Antibody variants against a bacterial DUF493 protein

The target was a bacterial DUF493 domain-containing protein, possibly just one domain of it.

Target sequence: MQMIFDSENNKPQIIYPCKWSYKIIGTNIQQMITAVEEIVKDLEYDLTPSNISRRGKYFSLNVNVIVPSEIVRNLIFQNLSKHSAINFVI

Its site combined strand residues, including Ile25, Asn51, Asn87 and Phe88, with a loop carrying Tyr58 and the positively charged Arg54, Arg55 and Lys57.

The binder was an antibody Fv, with heavy (HC) and light (LC) chains each numbered sequentially. Residues without a chain label belong to the target. All structures and outcomes were computed, not measured in an assay.

The starting design and first baseline: VH: EVQLVQSGAEVKKPGESLKISCKGSGYTTLYTPIGWVRQMPGKGLEWMGDIDQAPSKTWYSEKFKVQVTISADKSISTAYLQWSSLKASDTAMYYCARLRNPMGTDYAYWGQGTLVTVSS VL: DIVMTQTPLSLSVTPGQPASISCRSSQSLVDDPGDNILHWYLQKPGQSPQLLIYEASNRFEGVPDRFSGSGSGTDFTLKISRVEAEDVGVYYCMQGYEDPQTFGQGTKVEIK

The predicted pose of the binder on its target:
């Protein structure tokens, strides 16, 4: 993620396009992969495994996407969060 | 914002049954486990157990396993803690709490507590 | 069961001075990915517990940066760089490494 600081506001500003990472959590890896492919289909992305929960029920998956704008970044978050295969998005 | 709202304080006699509730809001279809924590008067915190609603699975501390039942109704986003026969030693504050996410074990969101008083 | 031992059990601090609380577990809390499954909570007088630090060193959202956590394995520390009046209450460490999840006995922090 690439940022610059605006000296007048002393706040970071994100430069687009940029690589943005989501962590998704669910109970079925294959369905989670399918959900990501549906949502980010036209963008450059990769998926990397992350963790299995302590009780073995939940899986996490890292979703790295080149996002062209804040609007697209937020739409991906919303669509991942709504998807039935995805229990939680970080 | 995530909120947990518990049912009101209870005054009971030994041998009575009780079911207290914990209603969650501020999240949609997230089935992140809800835990129950006891705090006896003037004492520290004790993990009693938690419940995961997809599919429904409950884990108990062995200390509490036969004393209470943890349950939930996901259609109304509510978890429950219940006793079939209260004892004076059940007098305590009971908190519900929700994990930050299903992969962790840290309880990030807490109800306001339900004081249960059991006396003859 | 994993026993969590906090020291000191009570701490009286002059406002603006640092405070440090130790938590020791009876076994390692490092999971397979290498994370320390140790959390810190504050219970202010008359309030529910609130999460301060998760997984040994990560501040939860909204927690002031004067709170920091460190340590690994069996030995963990919570530090408050400058204690303020709003920091009074009982601090608990908690392990989530295995069931039953267990808390330390608590450290009461007061302003003197």

Step 1 was HC Pro55→Leu in CDR-H2. The proline lay against Lys57 and hydrogen-bonded to it through its backbone. Computed binding went up, and the variant became the baseline. Leucine touched both Lys57 and Tyr58, although Lys57 lost its hydrogen bonds to the HC 54 and 55 backbones and its salt bridge to HC Asp52, and now sat near the like-charged HC Lys57. Nonpolar contact with Tyr58 apparently outweighed those costs.

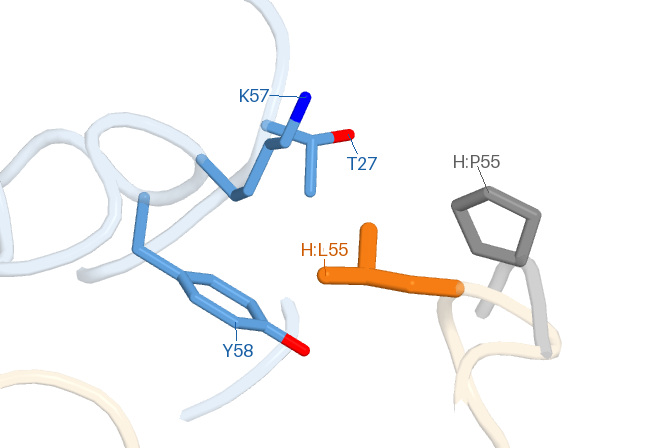
HC Pro55→Leu beside Lys57 and Tyr58, with the old side chain gray, the new one orange and target residues blue. In every panel, a dashed line is a polar contact in that particular model; only those that persist from model to model count as bonds in the text.

Step 2 paired HC Pro102→Phe with HC Met103→Tyr in CDR-H3. The proline rested on Ile25, Tyr58 and Phe88, while the methionine reached Ile25, Asn51 through Ser53, and Tyr58 through Ser60. Predicted binding was far weaker, and the baseline stayed. No reliable pose emerged; two aromatic rings may have been too bulky here.

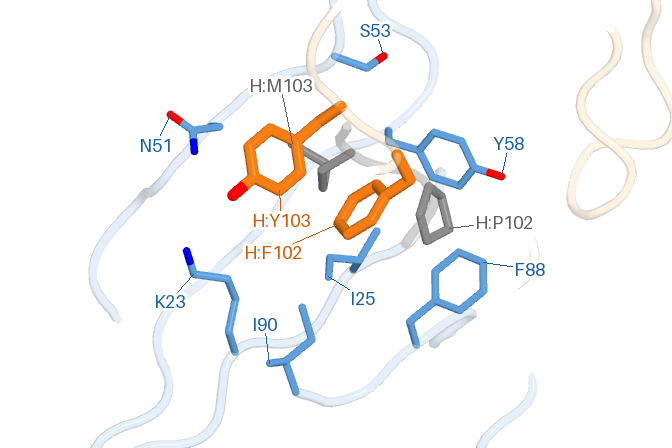
HC Pro102→Phe and HC Met103→Tyr among Ile25, Asn51, Tyr58 and Phe88.

Step 3, HC Asn101→Asp, altered a neighboring residue that leaned on Ile25 and Phe88. It brought a large predicted loss and was dropped. The new contacts were uncertain, but the two side chains are similar in size, suggesting that this nonpolar patch disfavored a charge.

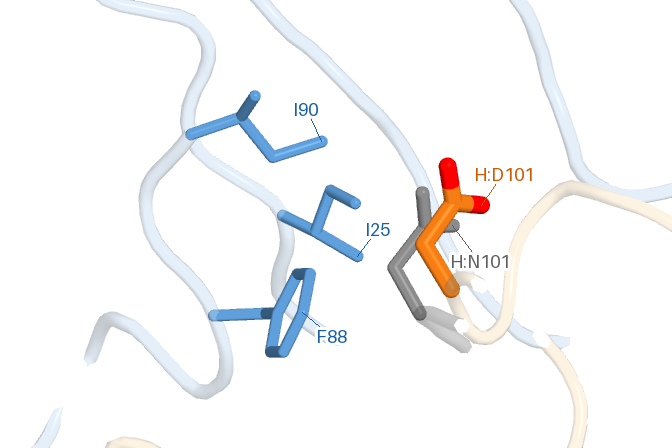
HC Asn101→Asp near Ile25, Phe88 and Ile90.

Step 4 combined HC Tyr27→Gly in CDR-H1 with LC Pro33→Asp in CDR-L1. The tyrosine grazed Phe77 and Ser81, and the proline grazed Asn51. Computed binding went down, so neither was kept. Glycine made no lasting contact, aspartate only brushed Asn51, and HC Thr105 came away from Arg54. Either change could have loosened its loop, but their effects were not separated.

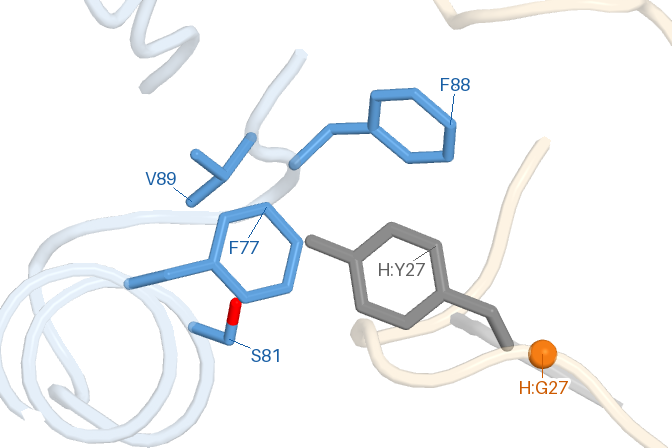
HC Tyr27→Gly near Phe77 and Ser81.

Step 5 tested HC Pro102→Phe alone, where proline met Ile25, Tyr58 and Phe88. The change was predicted to weaken binding sharply and was set aside. The antibody could not be placed with confidence, perhaps because the larger ring did not fit or the loop needed proline's fixed bend.

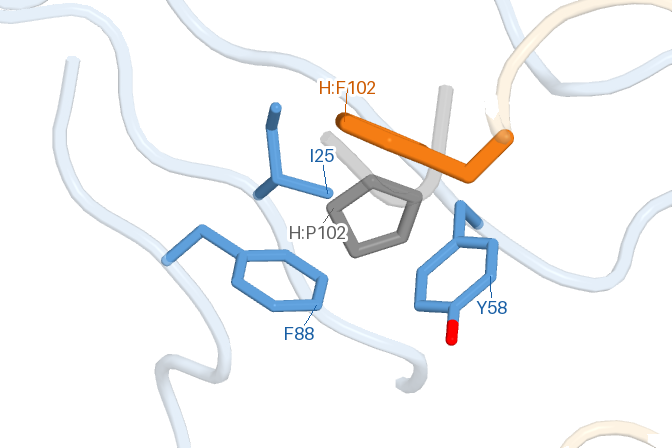
HC Pro102→Phe with Ile25, Tyr58 and Phe88.

Step 6 was HC Met103→Phe, at the side chain nestled between Ile25 and the target loop. Computed binding fell steeply, and methionine stayed. There was no dependable pose to inspect, but a flexible methionine plausibly followed contours that a rigid ring could not.

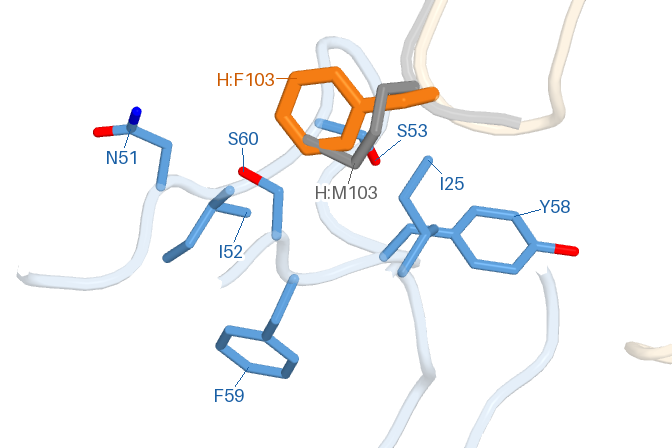
HC Met103→Phe among Ile25, Asn51, Ser53, Tyr58 and Ser60.

Step 7, HC Pro102→Asn, returned to the proline on Ile25, Tyr58 and Phe88. The predicted loss was large, leaving the baseline in place. The pose was again unresolved. Since a small polar residue also fared badly, bulk alone seemed an insufficient explanation; proline's compact nonpolar ring or its backbone constraint probably mattered.

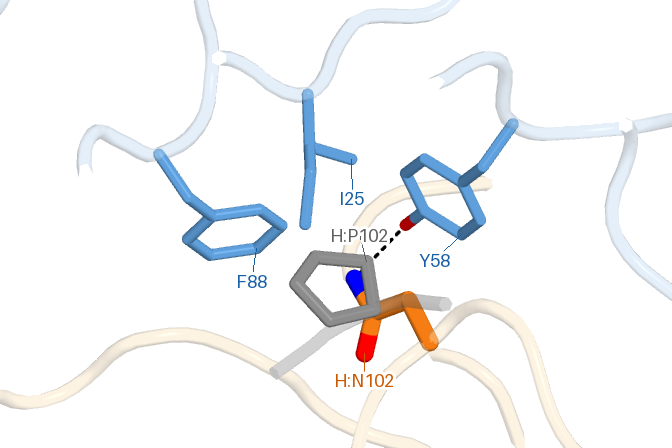
HC Pro102→Asn with Ile25, Tyr58 and Phe88.

Step 8 was HC Leu30→Lys in CDR-H1. The leucine had touched Asn87 in the starting design but had no consistent partner in the baseline. Predicted binding was stronger, and the change was carried forward. Lysine lay along Asn87 and hydrogen-bonded to the backbones of His83 and Ile86. Its long reach and amino group likely added an anchor that leucine could not supply.

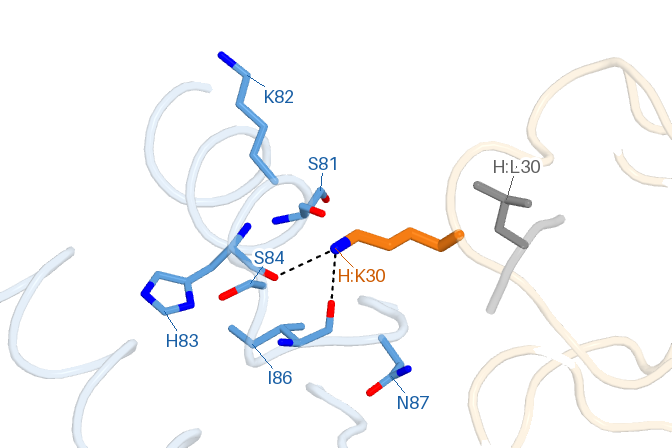
HC Leu30→Lys near His83, Ile86 and Asn87.

Step 9 made HC Asp52→Asn in CDR-H2, where aspartate sat against Tyr58 and hydrogen-bonded to it. This was predicted to diminish binding greatly and was not kept. No trustworthy pose remained. Losing a negative charge beside the basic loop, or trading an acceptor oxygen for a donor, may have been responsible.

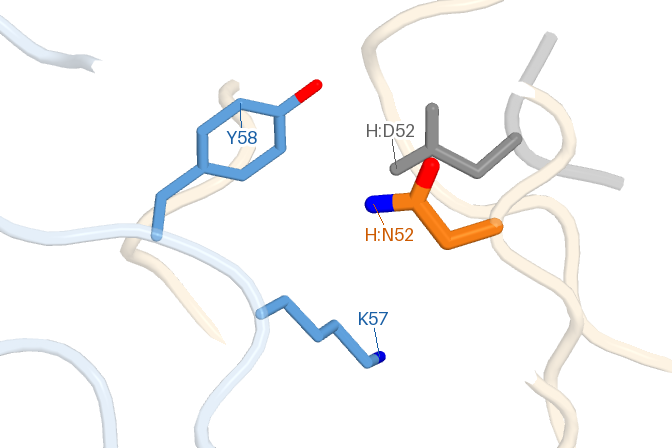
HC Asp52→Asn beside Lys57 and Tyr58.

Step 10, HC Leu55→Ala, shortened the side chain lying on Lys57 and Tyr58. Computed binding went far down, so leucine was retained. Alanine reached only Lys57, and HC Met103 lost contact with Phe59. Both proline and alanine had missed Tyr58, supporting the inference that leucine's advantage lay in reaching it.

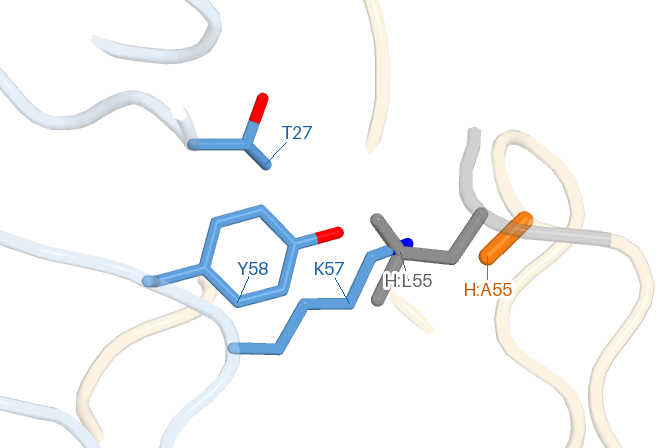
HC Leu55→Ala near Thr27, Lys57 and Tyr58.

Step 11 was HC Asp52→Glu, lengthening the hydrogen-bond partner of Tyr58. Predicted binding was much weaker, and the baseline held. The pose was unreliable, but charge alone was evidently not enough. Together with step 9, this suggested a need for a carboxylate at aspartate's shorter reach.

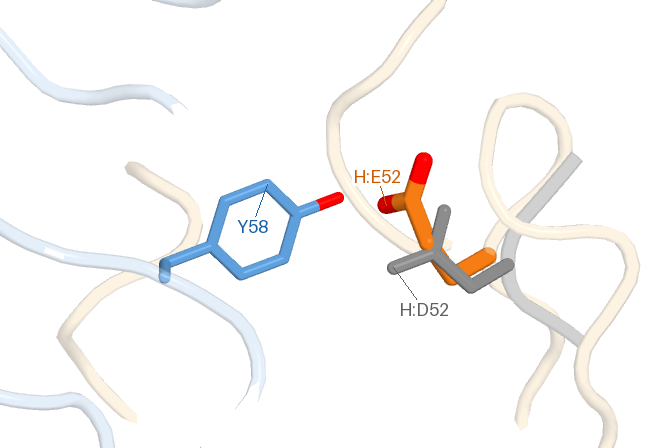
HC Asp52→Glu beside Tyr58.

Step 12 joined HC Asp50→Glu in CDR-H2 with HC Arg100→Tyr in CDR-H3. The aspartate formed a salt bridge with Arg55, and the arginine skimmed Phe88. The pair gave a predicted loss and was discarded. Both interactions survived, but HC Lys30 lost its bond to Ile86 and its contact with Asn87, and HC Lys57 no longer rested on target Lys57. A small shift across the interface may have caused the loss, which could not be assigned to either change.

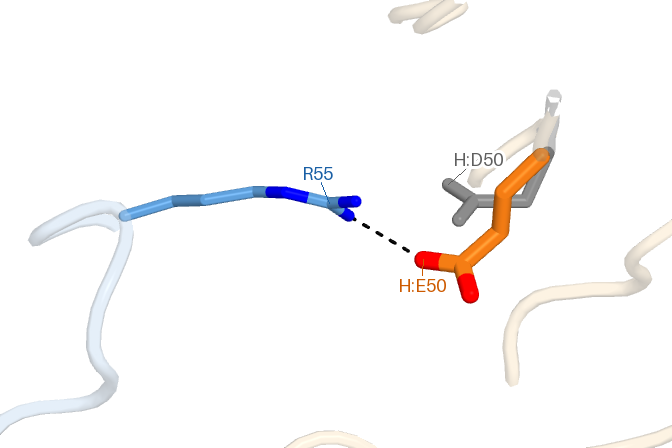
HC Asp50→Glu beside Arg55.

Step 13 combined HC Pro102→Phe and HC Met103→Phe, replacing two residues that shared Ile25 and Tyr58. Computed binding dropped sharply, as it had for each alone, and neither was adopted. The complex had no convincing pose, and nothing suggested that one ring compensated for the other.

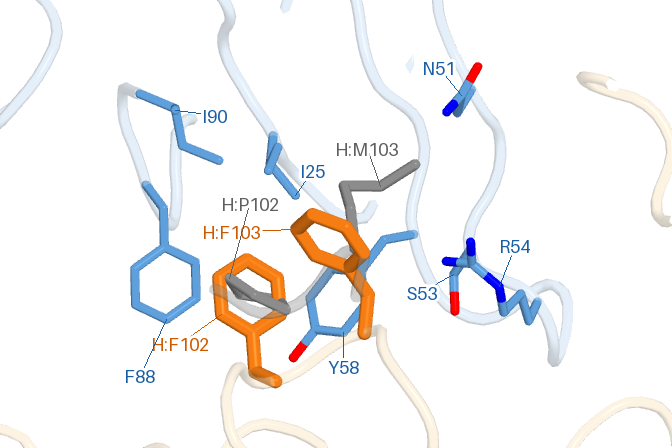
HC Pro102→Phe and HC Met103→Phe among Ile25, Asn51, Tyr58 and Phe88.

Step 14 made LC Pro33→Tyr and LC Ile37→Leu in CDR-L1. The proline touched Asn51, while the isoleucine had no stable target contact. The pair was predicted to boost binding, and both entered the baseline. Tyrosine covered Asn51 and Ile52 and hydrogen-bonded to the Ile52 backbone, whereas leucine stayed off the target. Those contacts offered a plausible reason, though an indirect contribution from leucine remained possible.

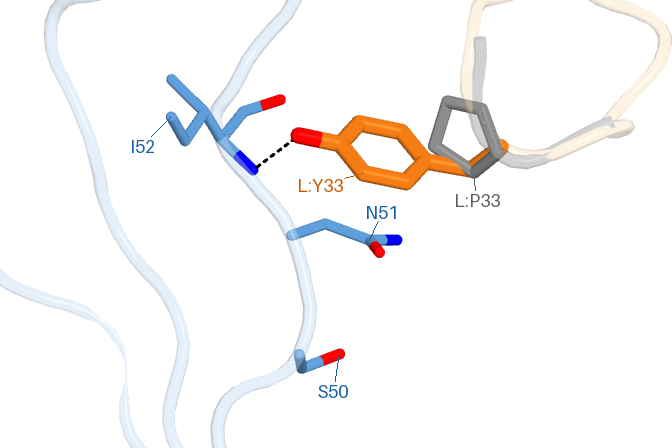
LC Pro33→Tyr beside Ser50, Asn51 and Ile52.

Step 15, LC Tyr33→Thr, replaced that ring on Asn51 and Ile52 while keeping LC Leu37. Predicted binding was weaker, and tyrosine stayed. Threonine still met Asn51 but lost both the packing and the hydrogen bond at Ile52. It was probably too short, which supported a direct role for tyrosine.

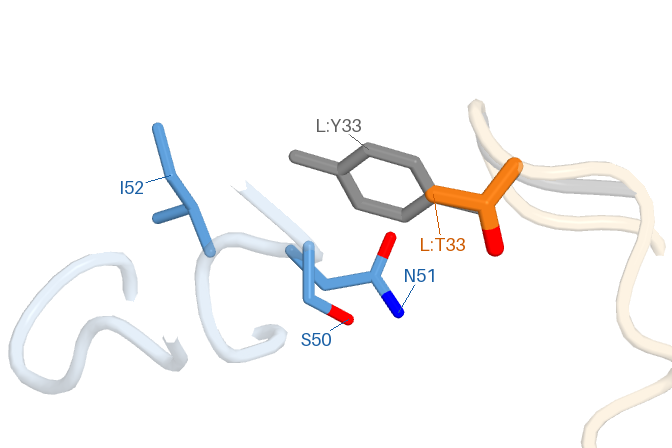
LC Tyr33→Thr beside Ser50, Asn51 and Ile52.

Step 16 was HC Ala54→Tyr in CDR-H2, where alanine made glancing contact with Tyr58 and Asn87. Computed binding was essentially unchanged, and the baseline stood. Tyrosine settled against Thr27 and Asn87; the contacts did not explain why this brought no benefit.

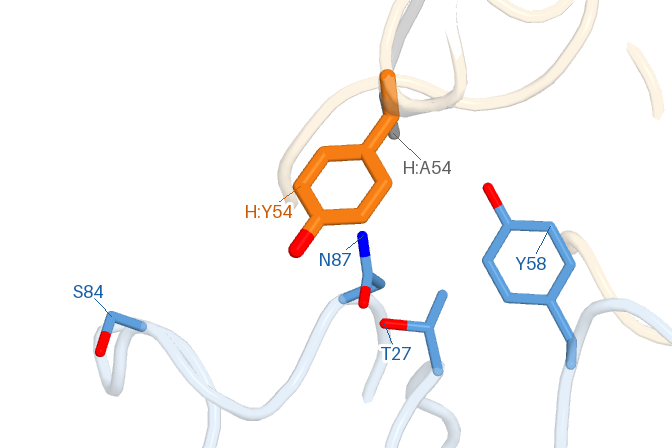
HC Ala54→Tyr near Thr27, Tyr58 and Asn87.

The best design was the baseline from step 14, carrying HC Pro55→Leu, HC Leu30→Lys, LC Pro33→Tyr and LC Ile37→Leu. Its predicted binding was far stronger than the start's, and its interface was modelled with moderate confidence.

Final sequence: VH: EVQLVQSGAEVKKPGESLKISCKGSGYTTKYTPIGWVRQMPGKGLEWMGDIDQALSKTWYSEKFKVQVTISADKSISTAYLQWSSLKASDTAMYYCARLRNPMGTDYAYWGQGTLVTVSS VL: DIVMTQTPLSLSVTPGQPASISCRSSQSLVDDYGDNLLHWYLQKPGQSPQLLIYEASNRFEGVPDRFSGSGSGTDFTLKISRVEAEDVGVYYCMQGYEDPQTFGQGTKVEIK

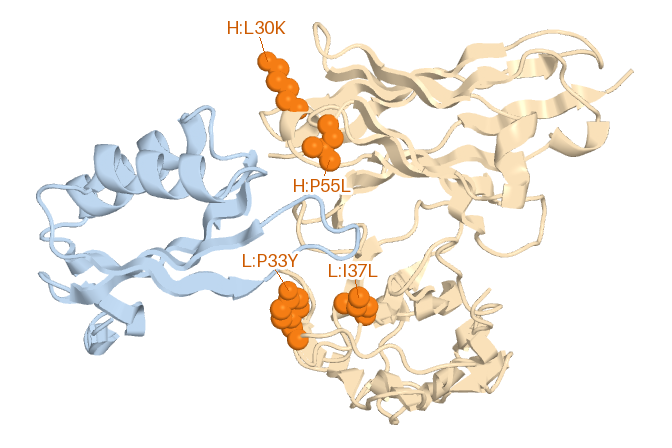
The final complex, with the target pale blue, the binder pale orange and side chains that differ from the start as orange spheres.

Overall, the predictions favored a closely fitted CDR-H3 over Ile25, Tyr58 and Phe88, made of neutral HC Asn101, compact HC Pro102 and flexible HC Met103. At Tyr58 they also favored a short carboxylate at HC 52 and a nonpolar side chain with leucine's reach at HC 55. Tyrosine at LC 33 extended the interface to Ile52. Lysine was preferred over leucine at HC 30, although its contacts were not evident in the final model.

Around the basic loop, HC Asp50 paired with Arg55, LC Asp99 paired with Arg54 and Arg55, HC Trp59 lay against Arg55, and the LC Gly96 backbone bonded to Arg54; none of these was tested alone. The predictions argued most strongly against aromatic rings at HC 102 or 103, asparagine at HC 102, a negative charge at HC 101, neutralizing or lengthening HC Asp52, and shortening HC Leu55.